Engineer: The target is the bacterial DNA polymerase III subunit psi.

Target sequence: MKQSRNNYLEALGIPDFLYSKIYSDKETSTSSNIILVEFKSEISFCEPGECQDLLIKMLASIELNLGNVDLISIEKSMVDEFIKSNSSKVILVMDSSFGSNEPIYFSTHHPKDILKNSKLKRESWEVLKKIKQCLK

Starting minibinder: SPEEALIALVLNYVKTNIRFNKTRLQMQAQGVSEELVERFSEHQREVLEAMERFIADFRAANQ

In silico complex, binder last:
């Protein structure tokens, strides 16, 4: 059972030490109550860079840091099923064109767009304040 | 039903995707070399793309 699972992952090219990190049931970190979603593009907040730096500042404004949140980059076509599969976490979709459906999920601007137009910070702050209230 | 199966496949994909990102952040926080982080990111991309292709095939087969 574990042997056949490892062989599958090796066929996909995943080193054994990463397998234990990905599939371990032993969580030692604090559980996250919020998932930040971006749609896949060439610019990602999941990687170090200007977008992640701004994201860190935005999270700090509601007393969060990267250790308190989960980050995901997905194709837009999967977001509906993802939202339906969620039972307990706050979801924030960070894309300017994706509408909100509170309290099922929240939506605001992606950091890449806020970097281009700082007037969007105000709109994002209003959403972050609502999320802070939900997380209490 | 096919709808419930699709939701389960996406849930598994999302959990795996999130765990990849957490592991990458932890590797960086612990000072793992940029070379090894980049190799991890390459493997992450390969695995997630394979899962995405299967989900897309499943969706197309069960419209």
């Amino acid at each position: 059972m574990k042997q056949s699972r490892n062989n599958y992952l090796e066929a996909l090219g995943i080193p054994d030490f990463l397998y234990s990190k990905i599939y371990s049931d032993k969580e030692t970190s604090t559980s996250s109550n919020i998932i930040l979603v971006e749609f896949k593009s060439e610019i990602s907040f999941c990687e170090p860079g200007e977008c992640q730096d701004l994201l860190i500042k935005m999270l700090a404004s509601i007393e969060l840091n990267l250790g308190n949140v989960d980050l995901i980059s997905i194709e837009k076509s999967m977001v509906d099923e993802f939202i339906k599969s969620n039972s307990s976490k706050v979801i924030l979709v960070m894309d300017s064109s994706f509408g909100s459906n509170e309290p099922i999920y929240f939506s605001t601007h992606h950091p890449k767009d806020i970097l281009k137009n700082s007037k969007l910070k105000r709109e994002s702050w209003e959403v972050l304040k609502k999320i802070k209230q939900c997380l209490k | 039903s096919p709808e419930e199966a699709l939701i389960a496949l996406v849930l598994n994909y999302v959990k795996t995707n999130i765990r990849f990102n957490k592991t990458r952040l932890q590797m960086q926080a612990q000072g793992v070399s940029e070379e090894l982080v980049e190799r991890f990111s390459e493997h992450q991309r390969e695995v997630l793309e394979a899962m995405e292709r299967f989900i897309a095939d499943f969706r197309a087969a069960n419209q």

Analyst: Every structure and binding effect here is predicted from modelled interfaces, not measured.

Engineer: The first round changes the binder's valine 10 to arginine and phenylalanine 20 to leucine. What do those residues touch?

Analyst: Val10 rests against the target's Glu81 and Phe82, and Phe20 against its Ile22. The pair ranks far worse than the starting design, our reference, and yields no reliable pose. Arginine may be too long and charged for that site, but either mutation could be responsible.

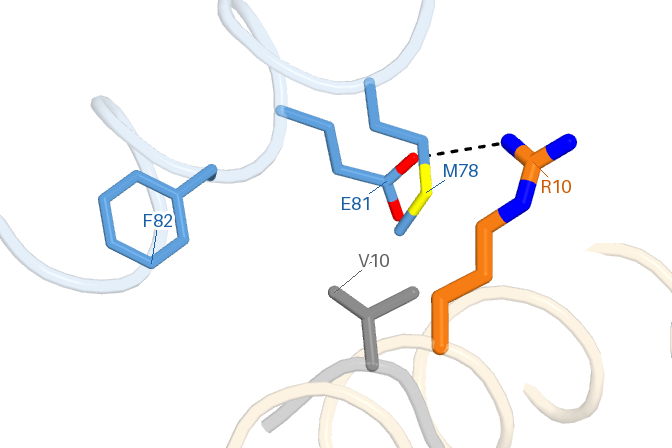
Valine 10 to arginine near the target's Met78, Glu81 and Phe82, with the old side chain gray, the new orange and target residues blue. Dashes in these pictures mark polar contacts in a single prediction; a bond that most other predictions lack is treated as absent in the text.

Engineer: What about phenylalanine 20 to methionine alone, opposite the target's Ile22?

Analyst: It ranks worse. Methionine makes no lasting target contact, perhaps because a flexible chain substitutes poorly for a rigid ring.

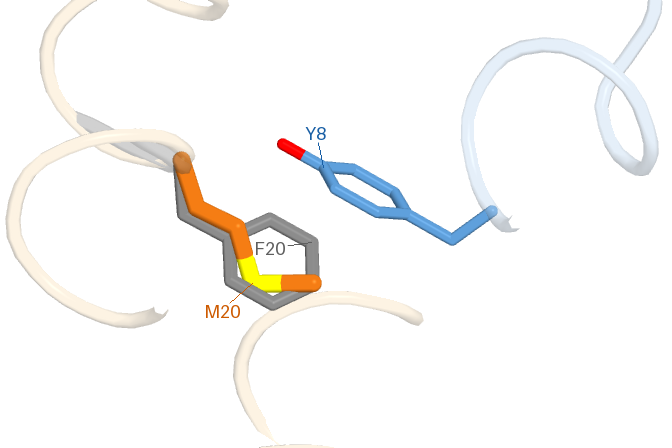
Phenylalanine 20 to methionine, overlaid in the new pose, with the target's Tyr8.

Engineer: And the binder's methionine 27 to lysine?

Analyst: Met27 lies against the target's Leu18. Lysine ranks far worse, and the model cannot place the binder confidently. A charge is probably unwelcome on this hydrophobic patch.

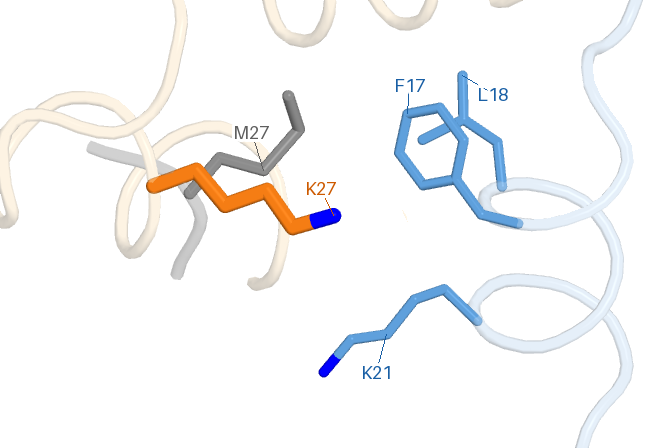
Methionine 27 to lysine, overlaid on the earlier pose, near the target's Phe17, Leu18 and Lys21.

Engineer: Back at the contact with the target's Ile22, how does phenylalanine 20 to tyrosine fare?

Analyst: About level, so the reference stays. Tyrosine also lacks a steady contact, while the binder's Arg24 gains a salt bridge to the target's Glu47. The aromatic ring may matter more than touching Ile22.

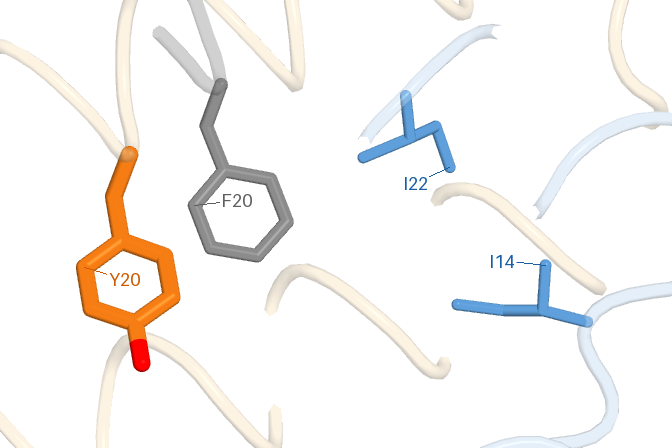
Phenylalanine 20 to tyrosine beside the target's Ile14 and Ile22.

Engineer: What does the binder's tyrosine 13 to phenylalanine do?

Analyst: Tyr13 leans on the target's Met78. Removing its hydroxyl ranks worse, although the ring keeps Met78 and adds the target's Ile74. The contacts don't explain the drop.

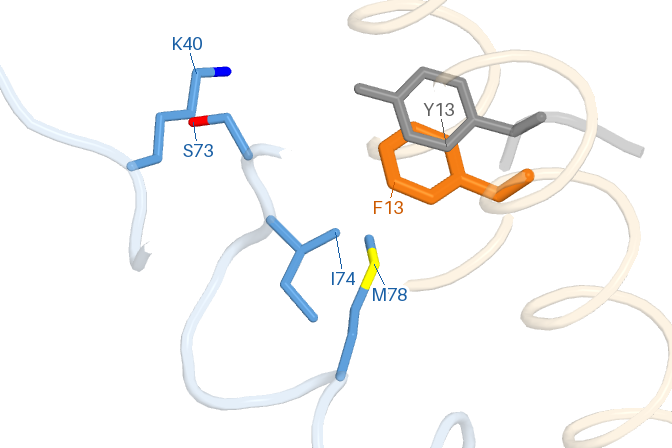
Tyrosine 13 to phenylalanine among the target's Lys40, Ser73, Ile74 and Met78.

Engineer: Next is the binder's glutamine 28 to tyrosine.

Analyst: Gln28 touches the target's Pro48. This variant ranks better and becomes the reference. Tyrosine keeps that contact, and the binder's Arg24 again pairs with the target's Glu47. Aromatic rings stack well on proline, a likelier explanation than the bridge, which appeared earlier without a gain.

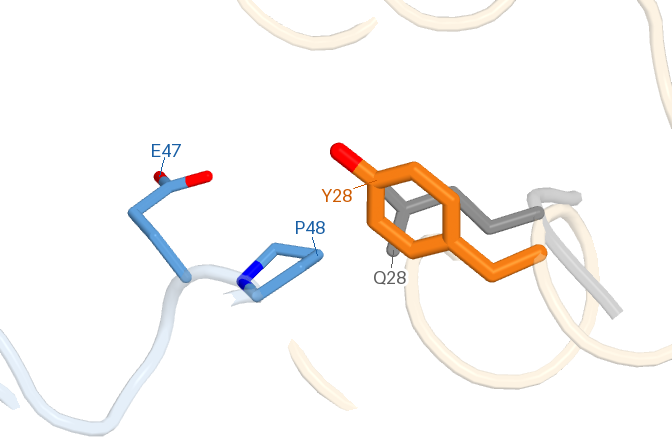
Glutamine 28 to tyrosine by the target's Glu47 and Pro48.

Engineer: What happens with that arginine 24 to alanine?

Analyst: Besides bridging to Glu47, Arg24 hydrogen-bonds to the backbone of the target's Cys46. Alanine ranks far worse, with no dependable pose. A methyl group can make neither interaction, which suggests arginine anchors the binder to this loop.

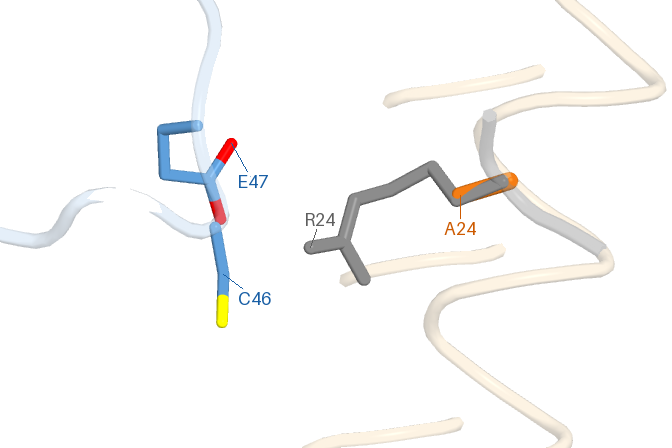
Arginine 24 to alanine, overlaid on the earlier pose, near the target's Cys46 and Glu47.

Engineer: How about the binder's threonine 16 to arginine with isoleucine 18 to methionine?

Analyst: Thr16 has no consistent partner, while Ile18 sits on the target's Ile35, Asp70 and Ile72. Together the mutations rank far worse and leave the pose uncertain. Methionine may fit those strands poorly, or arginine may intrude; this round cannot separate them.

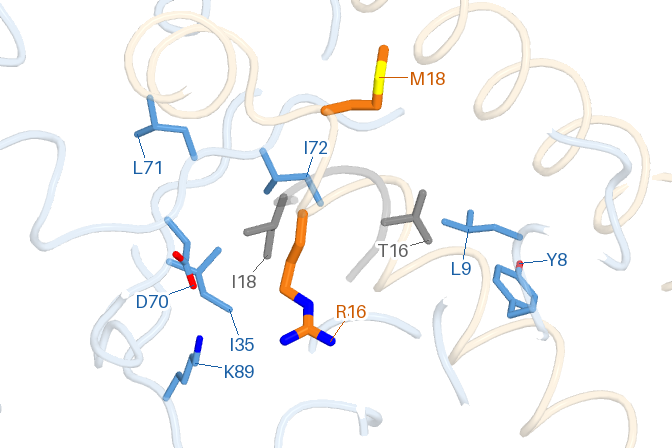
Threonine 16 to arginine and isoleucine 18 to methionine, overlaid on the earlier pose, with target residues including Tyr8, Ile35, Asp70 and Ile72.

Engineer: On the binder's second helix, what about glutamate 52 to lysine?

Analyst: Glu52 pairs with the target's Lys40 and touches its Met78. The charge reversal ranks worse. Lysine keeps Met78 and bridges to the target's Glu75, but now sits near Lys40, and that repulsion probably outweighs the new pairing.

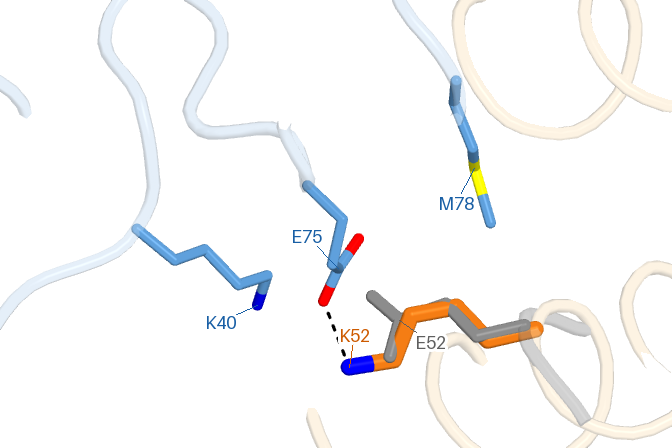
Glutamate 52 to lysine, overlaid in the new pose, with the target's Lys40, Glu75 and Met78.

Engineer: And the binder's lysine 22 to tyrosine?

Analyst: Lys22 forms a salt bridge with the target's Asp70. Tyrosine ranks far worse, and no trustworthy pose emerges. Losing the charge, adding a bulky ring, or both could account for it.

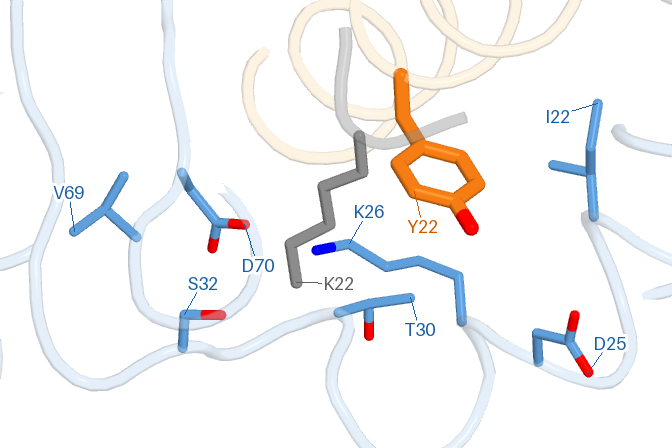
Lysine 22 to tyrosine amid target residues including Thr30, Ser32 and Asp70.

Engineer: Where does phenylalanine 20 to valine land, given the ring's contact with the target's Ile22?

Analyst: It ranks worse. Valine holds no steady contact and the pose shifts, with the binder's Ile7 now reaching the target's Glu81. This again suggests a preference for an aromatic residue.

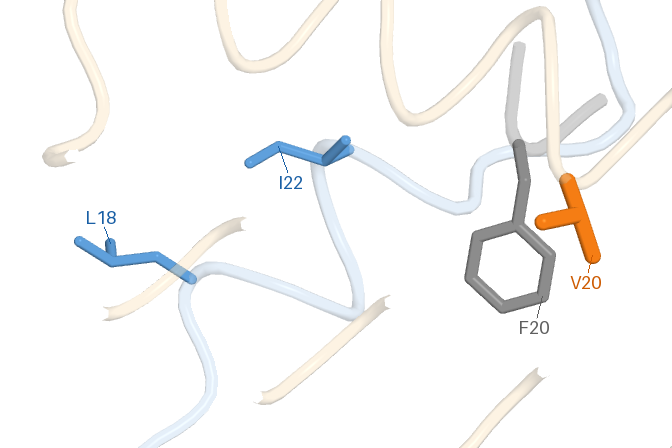
Phenylalanine 20 to valine near the target's Leu18 and Ile22.

Engineer: Now take the binder's valine 14 to alanine with phenylalanine 54 to glutamate.

Analyst: Val14 contacts the target's Ile72 and Phe82; Phe54 has no stable target contact. The combination ranks better, giving a new reference. Ala14 keeps only Phe82, and Glu54 also lacks a partner. Elsewhere, the binder's Met27 and Leu36 pick up the target's Leu18 and Pro15, and its Ile7 trades the target's Lys84 for a backbone hydrogen bond to Ser85. The binder's Arg59 loses its bond to the target's Ser77. The helices may settle differently, but neither mutation can take the credit alone.

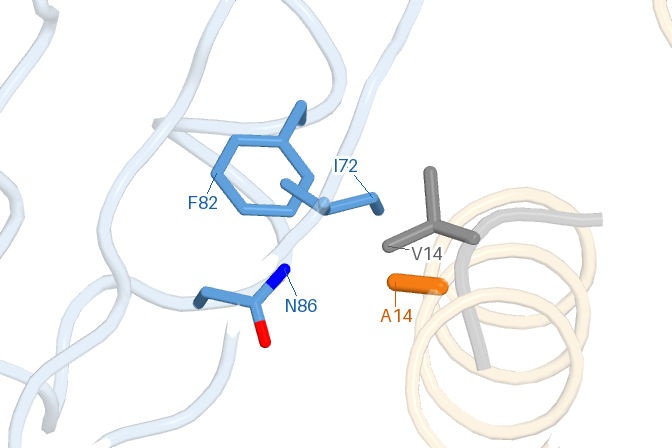
Valine 14 to alanine facing the target's Ile72, Phe82 and Asn86.

Engineer: What comes of the binder's leucine 11 to glycine?

Analyst: Leu11 lies on the target's Ser85. Glycine ranks better and is carried into the reference, though it only grazes Ser85. The binder's Ile7 loses its hydrogen bond there but gains the target's Glu81 and Lys84, while the binder's Glu52 regains the target's Met78; a couple of other contacts lapse. Glycine usually destabilizes helices, but removing bulk here may let the two proteins fit more snugly.

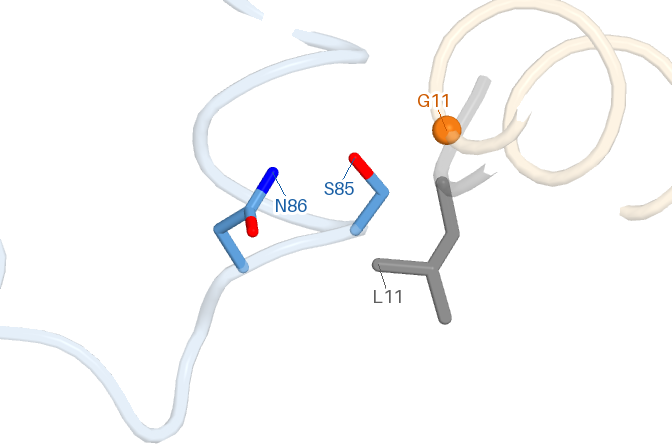
Leucine 11 to glycine opposite the target's Ser85 and Asn86.

Engineer: And the binder's leucine 6 to valine?

Analyst: Leu6 touches the target's Glu81. The ranking is essentially unchanged, so leucine stays. Valine makes the same contact, suggesting the extra length adds little.

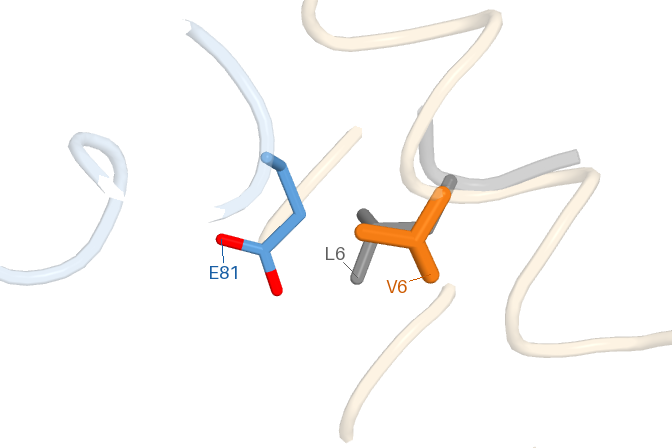
Leucine 6 to valine beside the target's Glu81.

Engineer: How do the binder's isoleucine 18 to threonine and glutamate 46 to lysine fare together?

Analyst: Ile18 covers the target's Ile35, Asp70 and Ile72, while Glu46 just brushes its Tyr8. The pair roughly ties the reference and isn't kept. Thr18 loses Ile35, and Lys46 has no steady partner. New links from the binder's Glu3 and Lys22 to the target's Lys84 and Ser32, respectively, may compensate, as may threonine's isoleucine-like branching.

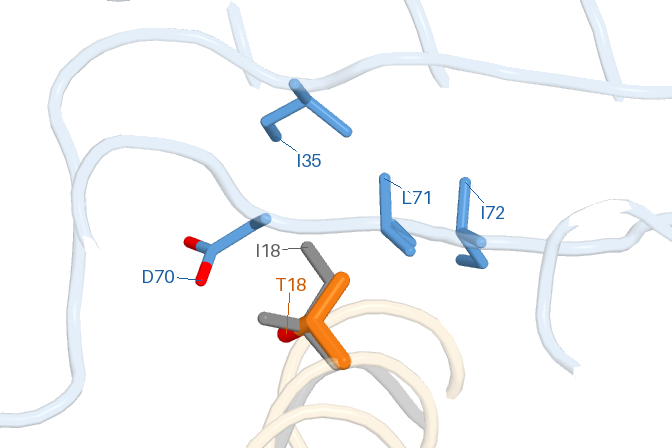
Isoleucine 18 to threonine against the target's Ile35, Asp70, Leu71 and Ile72.

Engineer: What about the binder's phenylalanine 40 to glutamine?

Analyst: Phe40 nestles among the target's Ile14, Leu18 and Ile22. Glutamine ranks about the same, so the reference holds. Those contacts vanish, as do the binder's Arg19 contacts with the target's Ile22 and Ser24. The binder's Glu3 and Tyr28 gain polar links to the target's Lys84 and Glu47, but the contacts don't clearly explain the tolerance.

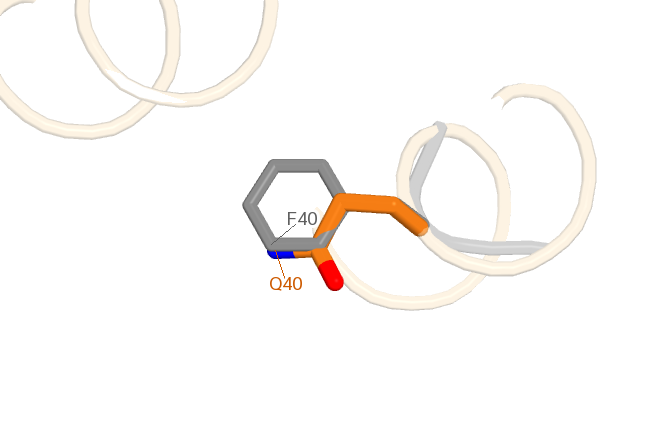
Phenylalanine 40 to glutamine, overlaid in the new pose, with no target residue close enough to draw.

Engineer: Which design comes out best overall?

Analyst: The one carrying leucine 11 to glycine, valine 14 to alanine, glutamine 28 to tyrosine and phenylalanine 54 to glutamate. It ranks far better than the start, with a confidently predicted interface.

Final sequence: SPEEALIALVGNYAKTNIRFNKTRLQMYAQGVSEELVERFSEHQREVLEAMEREIADFRAANQ

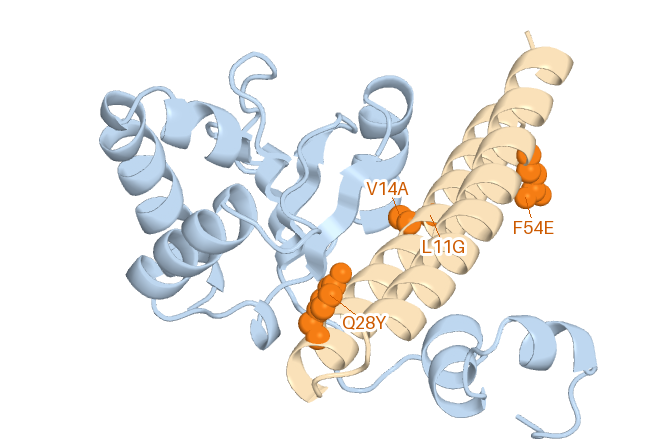
The final complex, with the target pale blue, the binder pale orange and mutated side chains as orange spheres.

Engineer: So what does this target want from a binder?

Analyst: The predictions favor complementary charges: the binder's Lys22, Arg24 and Glu52 opposite the target's Asp70, Glu47 and Lys40. They also favor the binder's hydrophobic Met27 on the target's Leu18, tyrosines at binder positions 13 and 28 against the target's Met78 and Pro48, and an aromatic ring at binder position 20.

Along the target helix bearing Phe82 and Ser85, small binder residues are favored: glycine at 11 and possibly alanine at 14, which only appears in a paired mutation. Binder positions 6 and 40 tolerate the replacements tried.

The predictions argue against removing or reversing those paired charges, putting a charge at 27, or losing the ring at 20. Arginine at 10 or 16 and methionine at 18 are also suspect, though none is examined alone.